Study problems: a nanobody against a YokE-like PH domain

The target is a YokE-like PH domain-containing protein, and the sequence shown may be only one of its domains. The binder is a nanobody of 122 residues. Each problem substitutes one or two binder residues in the best design so far, called the baseline. The structures are models, and whether a substitution helps, hurts or leaves binding alone is likewise a computed judgement, not a laboratory measurement.

Target sequence: MNPILTAAKQLLHKEEKILSTLKCSLTGYTITHKVPYPGMLLATNQRLLFFSQYKNTFIAEFDYEKILSIETKRRIFDKKIIFYYEDEYITLGYITSSNVEAFIDLLQRNSKTSTGL

Starting binder sequence: QVQLQESGGGLVQAGGSLRLSCAASGTIFSIIFAGWYRQAPGKERELVAGILRSGSTLYADSVKGRFTISRDNAKNTVYLQMNSLKPEDTAVYYCAVSRRSWFSDLGNADYWGQGTQVTVSS

Predicted starting complex, target first:
């Protein structure tokens, strides 16, 4: 069992199920002060959770209903997912998981967003 | 704009229990994260327990099974029930809250309490 995934499961509610995971780094202006936090993003049947233990414990919880837009940017060797949450952009970079497209589809289905906004 | 008032600290013998309370007042927006931190003399401040608005909890390994964090949203109050106390739990305990759905260790919470002393004698 991935140690980060094991630690993150303690945050789950009794009937909460993990639908997909993404190994990535999370960056946000106010949420991380522009510092990338490497960790695990968990899409559950209830919410989007990010959990990191790189230098310290960092937890971010995102309500699907408050995700206002989702964009993807592709570079030669890098994919980024950028979503607008409340009043700031959250960037997912350094994605090492192979399920990126399926994860984006799931995130779009669970949020109020359409591609391209 | 938010003021936090801790209470419930004090002196207790090893094996005993204490219940800390943290009441939030002032201009309160939605409190998403609440937590208890502690700092012993000569040591860095550490997260003891955290609770999100969703009810999810996180505990330091050293307190798992002994401490329970809870919140009463109607009273804007966060609690830490501390059972089976050990001398190593002696510290100043700080309540902290954030308006955002995230936390990290020291320095990232929006508002902090003044601290309450917990002393566990053997």
């Amino acid at each position: 069992m991935n140690p980060i995934l094991t630690a993150a499961k303690q945050l789950l509610h009794k009937e909460e199920k993990i639908l997909s995971t993404l190994k990535c780094s999370l960056t946000g202006y106010t949420i991380t002060h522009k510092v990338p936090y490497p960790g695990m993003l968990l899409a559950t049947n209830q919410r989007l959770l990010f959990f990191s233990q790189y230098k310290n414990t960092f937890i971010a919880e995102f309500d699907y209903e408050k995700i206002l837009s989702i964009e993807t940017k592709r570079r030669i060797f890098d994919k980024k997912i950028i979503f607008y949450y409340e009043d700031e952009y959250i960037t997912l970079g350094y994605i090492t998981s192979s399920n990126v497209e399926a994860f984006i589809d799931l995130l779009q289905r669970n949020s109020k967003t359409s591609t391209g906004l | 704009q938010v003021q936090l008032q801790e209470s419930g600290g004090g002196l207790v013998q090893a094996g005993g229990s204490l219940r800390l309370s943290c009441a939030a007042s002032g201009t309160i927006f939605s409190i998403i994260f609440a937590g208890w931190y502690r700092q012993a003399p000569g040591k860095e401040r550490e997260l003891v327990a955290g609770i999100l608005r969703s009810g999810s909890t996180l505990y330091a390994d050293s307190v798992k099974g002994r401490f329970t964090i809870s919140r009463d949203n109607a009273k804007n109050t966060v609690y830490l029930q501390m059972n089976s106390l050990k001398p190593e739990d002696t510290a100043v305990y700080y309540c902290a809250v954030s308006r955002r759905s995230w936390f990290s260790d020291l320095g990232n919470a929006d508002y902090w309490g003044q601290g309450t002393q917990v002393t566990v004698s053997s």

Both chains are numbered sequentially from their first residue, so binder numbers do not follow an antibody numbering scheme. The site centres on a target strand, Phe58 to Phe62, which is mostly greasy but carries the acidic Glu61. Beside it lie Gln10 and Leu11 at a helix end, His13 and Arg47 in loops, and Tyr85 and Glu88 on strands. In the starting model, the binder's second loop (CDR2) covers the helix end and the loops, while its third loop (CDR3) runs along the strand. CDR2 contributes Leu52, Ser54, Ser56 and Leu58; CDR3 contributes Ser101, Trp102 and Phe103.

1. Problem: Binder Ser56, in CDR2, uses its side chain to hydrogen-bond the backbone of target Leu11 as well as target His13 and Arg47, and it rests against Leu11. Were the binder to carry Ser56Asn, how would it fare against the target relative to the baseline? Solution: Likely much worse than the baseline, which stays as it was. The model no longer places residue 56 with any confidence, so no new contacts can be read from it. Asparagine is polar like serine but larger, and a plausible inference is that this snug spot lacks room for it.

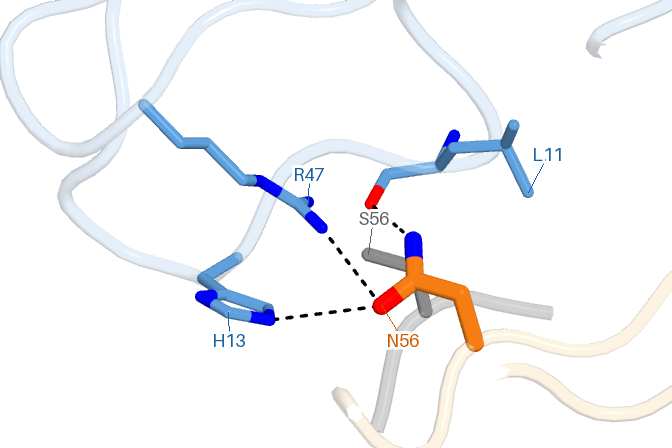
Close-up of Ser56Asn, with the old side chain in gray, the new one in orange, and target residues Leu11, His13 and Arg47 in blue. The close-ups each come from a single predicted structure, whose polar contacts are dashed; the text goes by what most predictions agree on, which may be fewer bonds.

2. Problem: Binder Ser101, in CDR3, pairs backbone to backbone with target Glu61. I'm planning to introduce Ser101Tyr; what happens to binding? Solution: Binding is predicted to decrease, and the substitution is dropped. The new tyrosine lies against target Phe58, but the backbone pairing with Glu61 is gone, and so is the hydrogen bond from the backbone of binder Ser54 to target His13. The bulky ring probably finds a greasy partner only by disturbing the way the loops sit.

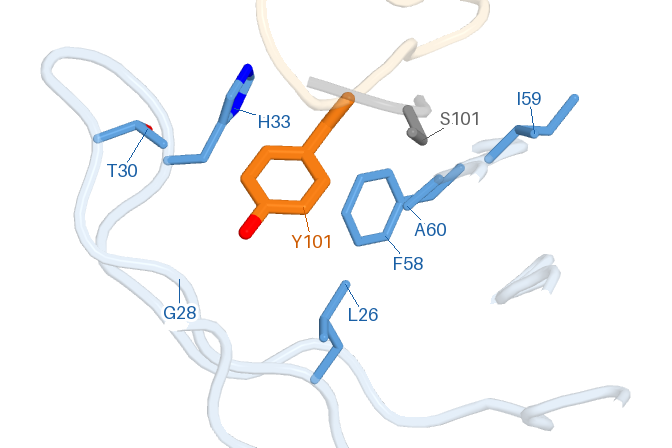
Close-up of Ser101Tyr, with the old binder laid onto the new pose and target residues Leu26, Gly28, Thr30, His33, Phe58, Ile59 and Ala60 drawn.

3. Problem: Binder Phe103, in CDR3, pairs through its backbone with target Ile59 and presses its ring on that same residue. What does Phe103Tyr do to binding? Solution: It is predicted to strengthen binding, and the variant becomes the new baseline. Tyr103 now rests against target Ile31, Phe58 and Ala60, and the backbone of binder Tyr59 gains a hydrogen bond to target Gln10. Tyrosine keeps the aromatic ring and adds a polar hydroxyl, which may suit a greasy patch near water, although no hydrogen bond from that hydroxyl is seen.

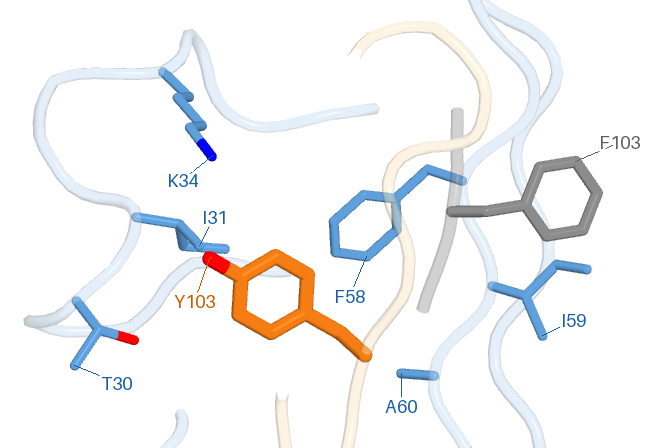
Close-up of Phe103Tyr, with the old binder laid onto the new pose and target residues Thr30, Ile31, Lys34, Phe58, Ile59 and Ala60 drawn.

4. Problem: Binder Thr57, in CDR2, makes only slight contact with target Gln10 and Leu11. Binder Asp105, in CDR3, hydrogen-bonds target Tyr37 and lies against Phe58. I wonder if you could help me understand the effect of Thr57Gln + Asp105Asn on how well the binder recognises the target. Solution: Recognition is expected to suffer, so neither substitution is kept. Gln57 touches its neighbours as lightly as threonine did. Asn105 stays against Phe58 but loses the hydrogen bond to Tyr37. That loss may contribute, but the two substitutions came together and cannot be told apart here.

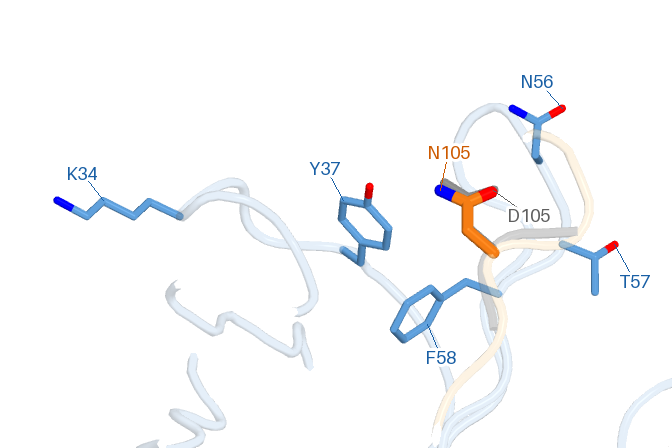
Close-up of Asp105Asn, with target residues Lys34, Tyr37, Asn56, Thr57 and Phe58 drawn.

5. Problem: Binder Leu106, late in CDR3, pairs backbone to backbone with target Thr57, and its side chain covers Thr57 and Ile59. Were the binder to carry Leu106Pro, how would it fare relative to the baseline? Solution: Likely worse than the baseline, which is retained. The modelled pose shifts, and Pro106 keeps no steady contact with the target. Binder Trp102 gives up its backbone pairing with target Glu61 and its contacts with Phe62 and Tyr85. New contacts from Arg100 to Thr30, Ser101 to Phe58 and Trp102 to Thr57 do not appear to compensate. Proline is smaller than leucine and probably cannot fill the same greasy space.

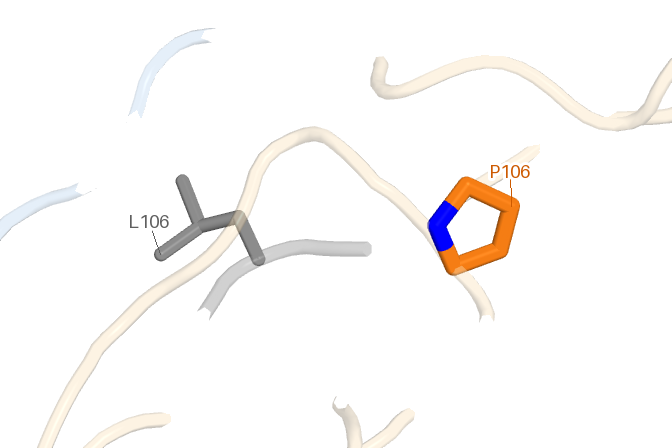
Close-up of Leu106Pro, with the old binder laid onto the new pose and no target residue close enough to be drawn.

6. Problem: Binder Phe29, in CDR1, has no steady contact with the target, while Leu106 plays the part just described. I'm planning to introduce Phe29Leu + Leu106Pro; what happens to binding? Solution: Binding is predicted to decrease, and the baseline does not move. Leu29 is as detached from the target as phenylalanine was, Pro106 again holds nothing steadily, and binder Tyr103 loses its contact with target Ile31. Since Leu106Pro alone is also predicted to be worse, it may account for the result; Phe29Leu evidently does not rescue it, and its own effect stays unknown.

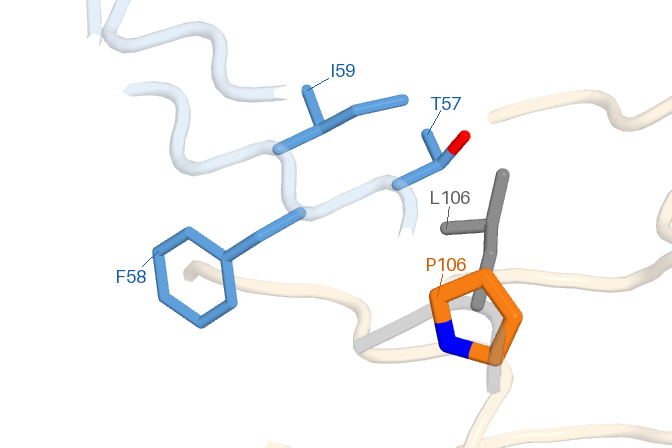
Close-up of Leu106Pro in the paired variant, with target residues Thr57, Phe58 and Ile59 drawn.

7. Problem: The same Leu106 still pairs with target Thr57 and covers Thr57 and Ile59. What does Leu106Thr do to binding? Solution: It is predicted to weaken binding greatly, and it is not carried forward. The pose shifts, and Thr106 meets only target Asn56. Ser101 regains backbone pairing with Glu61, Tyr103 pairs with Ile59, and Trp102 reaches Phe58, yet Trp102 loses its pairing with Glu61 and its contact with Phe62, and Tyr59 loses its bond to Gln10. Threonine is smaller and more polar than leucine, a likely poor match for the greasy surface of Ile59.

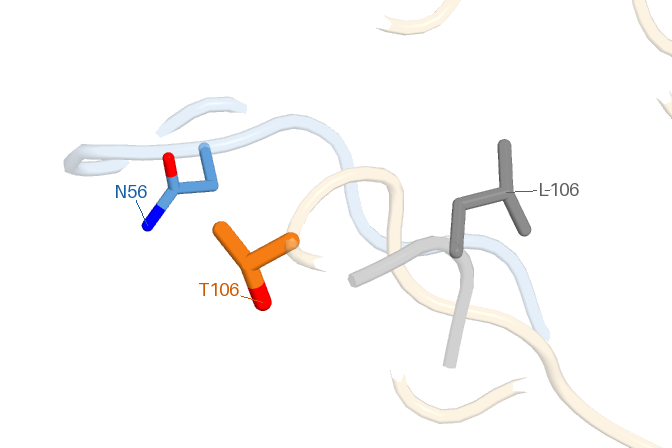
Close-up of Leu106Thr, with the old binder laid onto the new pose and target residue Asn56 drawn.

8. Problem: Leu106 can also be cut back while staying nonpolar. I wonder if you could help me understand the effect of Leu106Ala on how well the binder recognises the target. Solution: Recognition is expected to suffer, and leucine stays in the baseline. The pose shifts again; Ala106 and its neighbour Asp105 both settle against target Asn56, while Trp102 loses its backbone pairing with Glu61 and its contacts with Phe62 and Tyr85. Alanine is greasy but short, so the likely shortfall is bulk.

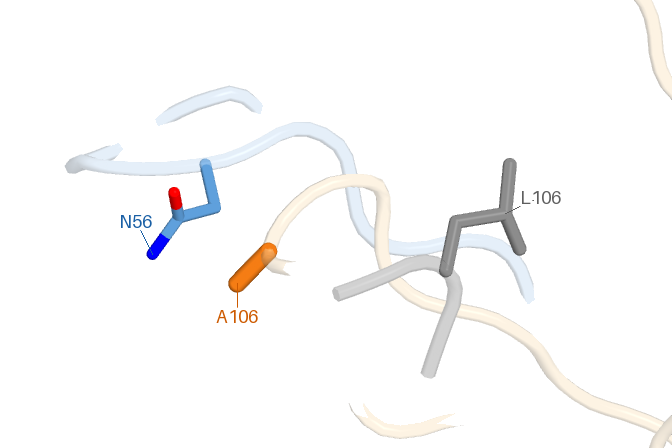
Close-up of Leu106Ala, with the old binder laid onto the new pose and target residue Asn56 drawn.

9. Problem: Binder Ser54, in CDR2, hydrogen-bonds target His13 through its backbone and also bonds Arg47 and Glu61. Nearby Tyr59 offers its backbone to target Gln10. Were the binder to carry Ser54Gly + Tyr59Trp, how would it fare relative to the baseline? Solution: Likely worse than the baseline, which stands. Gly54 merely grazes His13, Trp59 merely grazes Gln10, and binder Asp105 loses its contact with Phe58. Glycine has no side chain with which to bond Arg47 or Glu61, a plausible part of the cause, but the pair leaves the blame unassigned.

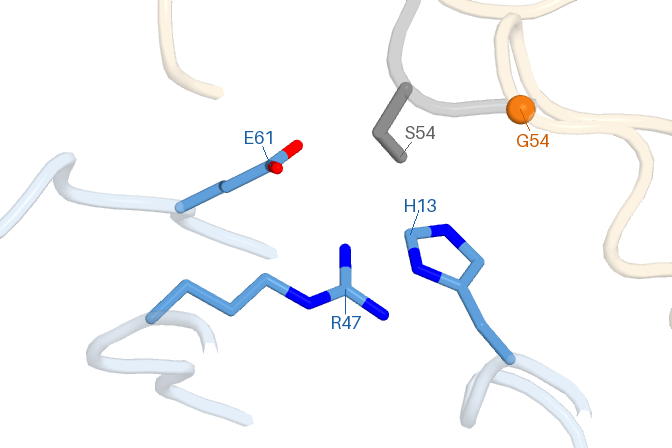
Close-up of Ser54Gly, with target residues His13, Arg47 and Glu61 drawn.

10. Problem: Ser56 holds its hydrogen bonds to the Leu11 backbone, His13 and Arg47, and Tyr103 lies on target Ile31, Phe58 and Ala60. I'm planning to introduce Ser56Asp + Tyr103Thr; what happens to binding? Solution: Binding is predicted to decrease sharply, and both substitutions are discarded. Neither new residue is placed with confidence. Aspartate is bulkier than serine, and threonine lacks an aromatic ring, so either could hurt; this variant cannot say which matters more.

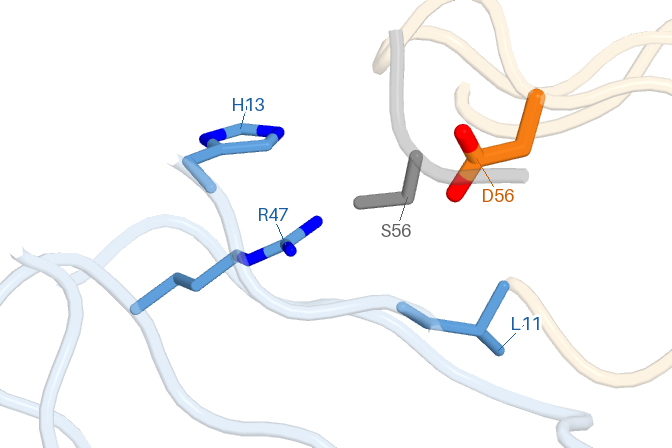
Close-up of Ser56Asp, with target residues Leu11, His13 and Arg47 drawn.

11. Problem: Binder Trp102 spreads over target Leu26, Ile31, Ala60, Phe62, Tyr85, Glu88 and Ile90, pairs by backbone with Glu61 and hydrogen-bonds Glu88. Ser104 pairs by backbone with Ile59. What does Trp102Tyr + Ser104Ala do to binding? Solution: It is predicted to strengthen binding greatly, and both substitutions enter the baseline. Tyr102 keeps the Glu61 pairing and the Glu88 bond and lies against Phe62, Tyr85 and Glu86. Ala104 keeps its pairing with Ile59. Binder Ile32 now meets Glu61 and Asp105 bonds Asn56, while Tyr59 loses Gln10 and Asp105 leaves Phe58. Alanine's small, nonpolar side chain may suit the space beside Ile59 better than serine, but the pair does not show which change matters.

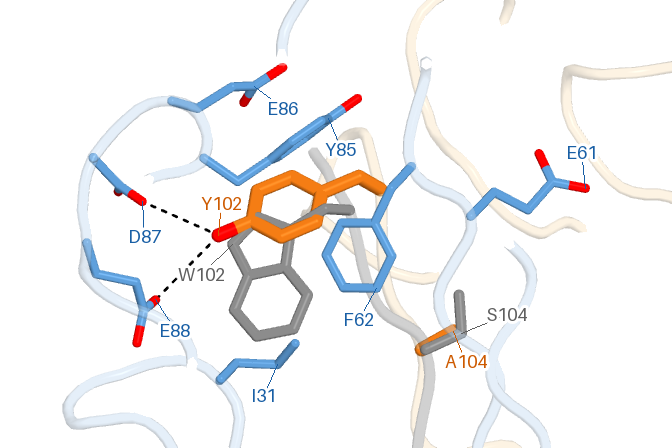
Close-up of Trp102Tyr + Ser104Ala, with target residues Ile31, Glu61, Phe62, Tyr85, Glu86, Asp87 and Glu88 drawn.

12. Problem: Binder Ile32, in CDR1, rests on target Glu61, and Asp105 both bonds and leans on Asn56. I wonder if you could help me understand the effect of Ile32Phe + Asp105Asn on how well the binder recognises the target. Solution: Recognition is expected to look essentially the same, and the baseline is kept. Phe32 still rests on Glu61, whereas Asn105 only skims Asn56, Thr57 and Phe58. Tyr59 regains its backbone bond to Gln10, and Tyr102 loses its bond to Glu88. Small gains and losses may cancel.

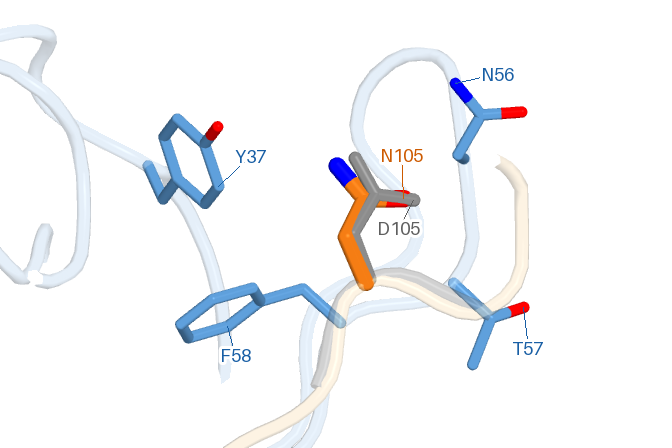
Close-up of Asp105Asn, with target residues Tyr37, Asn56, Thr57 and Phe58 drawn.

13. Problem: Ser56 remains bonded to the Leu11 backbone, His13 and Arg47. Were the binder to carry Ser56Thr, how would it fare relative to the baseline? Solution: Likely much worse than the baseline, so serine remains. Thr56 keeps its bonds to the Leu11 backbone and His13 and its contact with Leu11, but loses Arg47; elsewhere, Ile32 leaves Glu61 and Leu58 leaves Gln10. Threonine still has a hydroxyl, so its added bulk is the likelier trouble.

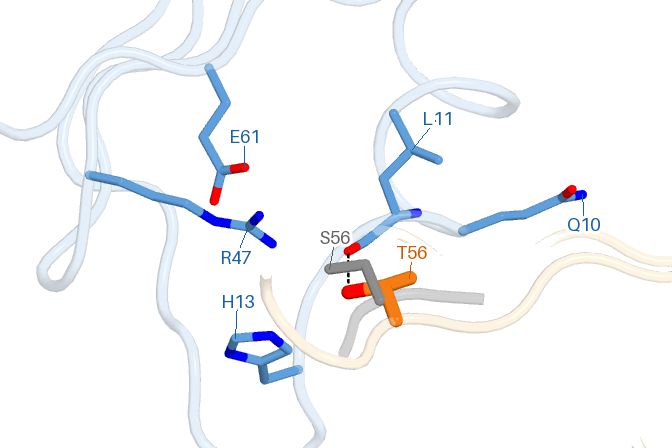
Close-up of Ser56Thr, with target residues Gln10, Leu11, His13, Arg47 and Glu61 drawn.

14. Problem: Tyr102 pairs by backbone with Glu61, bonds Glu88 and covers Phe62, Tyr85 and Glu86. I'm planning to introduce Tyr102Trp; what happens to binding? Solution: Binding is predicted to stay put, and tyrosine is kept. Trp102 retains the Glu61 pairing and covers more, adding Ile31, Glu88 and Ile90, but its bond to Glu88 goes, as does Ser101's bond to Glu86; Tyr59 regains Gln10. Either large aromatic ring seems to serve. With tryptophan back and Ala104 still present, the prediction holds, which suggests that Ser104Ala supplied most of the earlier gain.

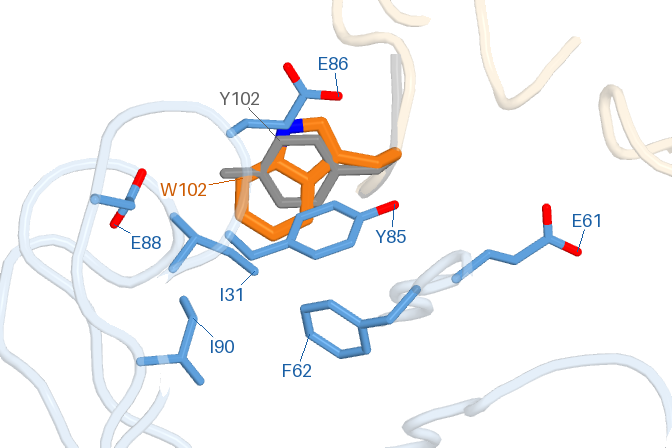
Close-up of Tyr102Trp, with target residues Ile31, Glu61, Phe62, Tyr85, Glu86, Glu88 and Ile90 drawn.

15. Problem: Tyr103 lies on target Ile31, Phe58 and Ala60. What does Tyr103Gly do to binding? Solution: It is predicted to weaken binding, and the baseline is unchanged. Gly103 only brushes Ile31, Phe58, Ile59 and Ala60, though Tyr102 now also leans on Glu88. Removing the aromatic side chain probably leaves this greasy patch uncovered.

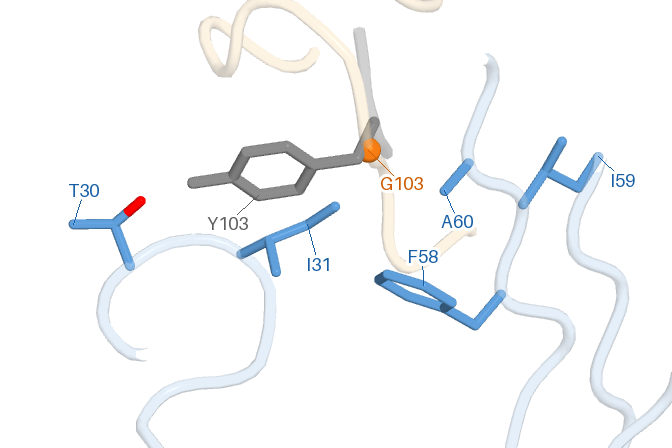
Close-up of Tyr103Gly, with target residues Thr30, Ile31, Phe58, Ile59 and Ala60 drawn.

16. Problem: Ala104 pairs by backbone with target Ile59. I wonder if you could help me understand the effect of Ala104Met on how well the binder recognises the target. Solution: Recognition is expected to suffer badly, and alanine stays. Met104 keeps the pairing and even adds side-chain contact with Ile59, but Ile32 loses Glu61 and Asp105 loses Asn56. Methionine is greasy too, so its length, crowding the neighbours, is the likelier fault.

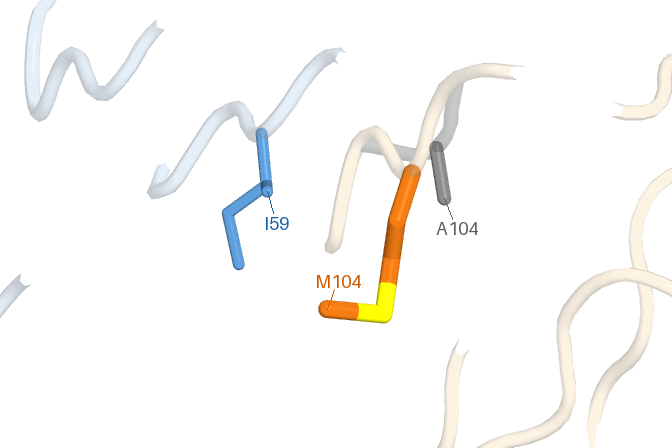
Close-up of Ala104Met, with target residue Ile59 drawn.

17. Problem: Binder Gly55, at the tip of CDR2, just grazes target His13. Were the binder to carry Gly55Trp, how would it fare relative to the baseline? Solution: Likely on par with the baseline, which is left as it is. Trp55 still only grazes His13. A large ring that finds no real partner would be expected to add little.

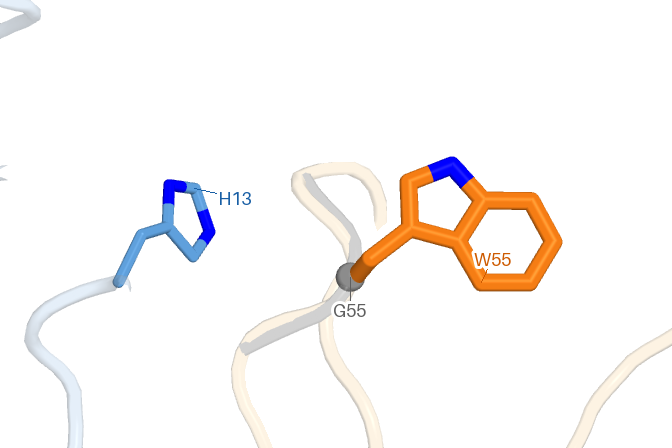
Close-up of Gly55Trp, with target residue His13 drawn.

The best design overall is the baseline set in problem 11, which carries Phe103Tyr, Trp102Tyr and Ser104Ala and is predicted to bind far better than the start.

Final binder sequence: QVQLQESGGGLVQAGGSLRLSCAASGTIFSIIFAGWYRQAPGKERELVAGILRSGSTLYADSVKGRFTISRDNAKNTVYLQMNSLKPEDTAVYYCAVSRRSYYADLGNADYWGQGTQVTVSS

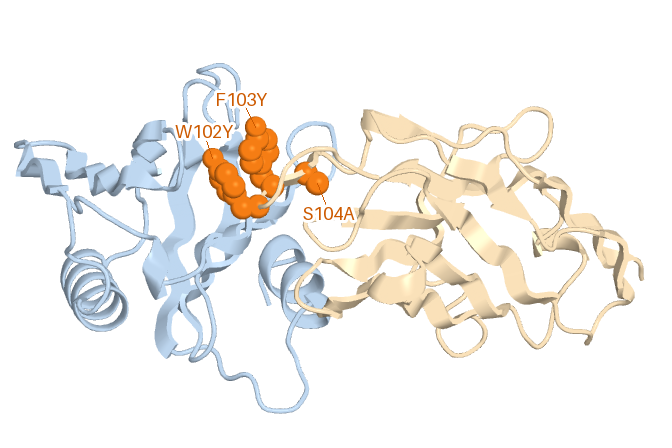
The whole final complex, with the target in pale blue, the binder in pale orange, and the side chains that differ from the start shown as orange spheres.

What does this target want from a binder? The predictions favor a CDR3 that runs along the Phe58 to Phe62 strand with a fitted side chain at each step. Position 102 wants a large aromatic, tyrosine or tryptophan alike. Position 103 wants tyrosine, ahead of phenylalanine and well ahead of glycine. Position 104 wants something small, with alanine favored and methionine strongly disfavored. Position 106 wants leucine, since proline, alanine and threonine are all predicted to be worse. Serine is the better choice at 101, where tyrosine disturbs the loops.

In CDR2, Ser56 is the most demanding position: asparagine and threonine each cost a great deal, and aspartate did too, though alongside a second change. A small hydroxyl side chain is what fits beside Leu11, His13 and Arg47. Ser54 probably matters for its bonds to Arg47 and Glu61, but its only test came with a change at Tyr59.

Some questions stay open. Asp105Asn appeared twice, each time with a partner, once worse and once neutral, so its own effect is unclear. Binder Arg53 sits near target Lys66, two like charges that may repel, and no variant tested it. Position 55 tolerates bulk without rewarding it. The main things to avoid are extra size at 56 and 104, lost greasy bulk at 106, and a missing aromatic ring at 103.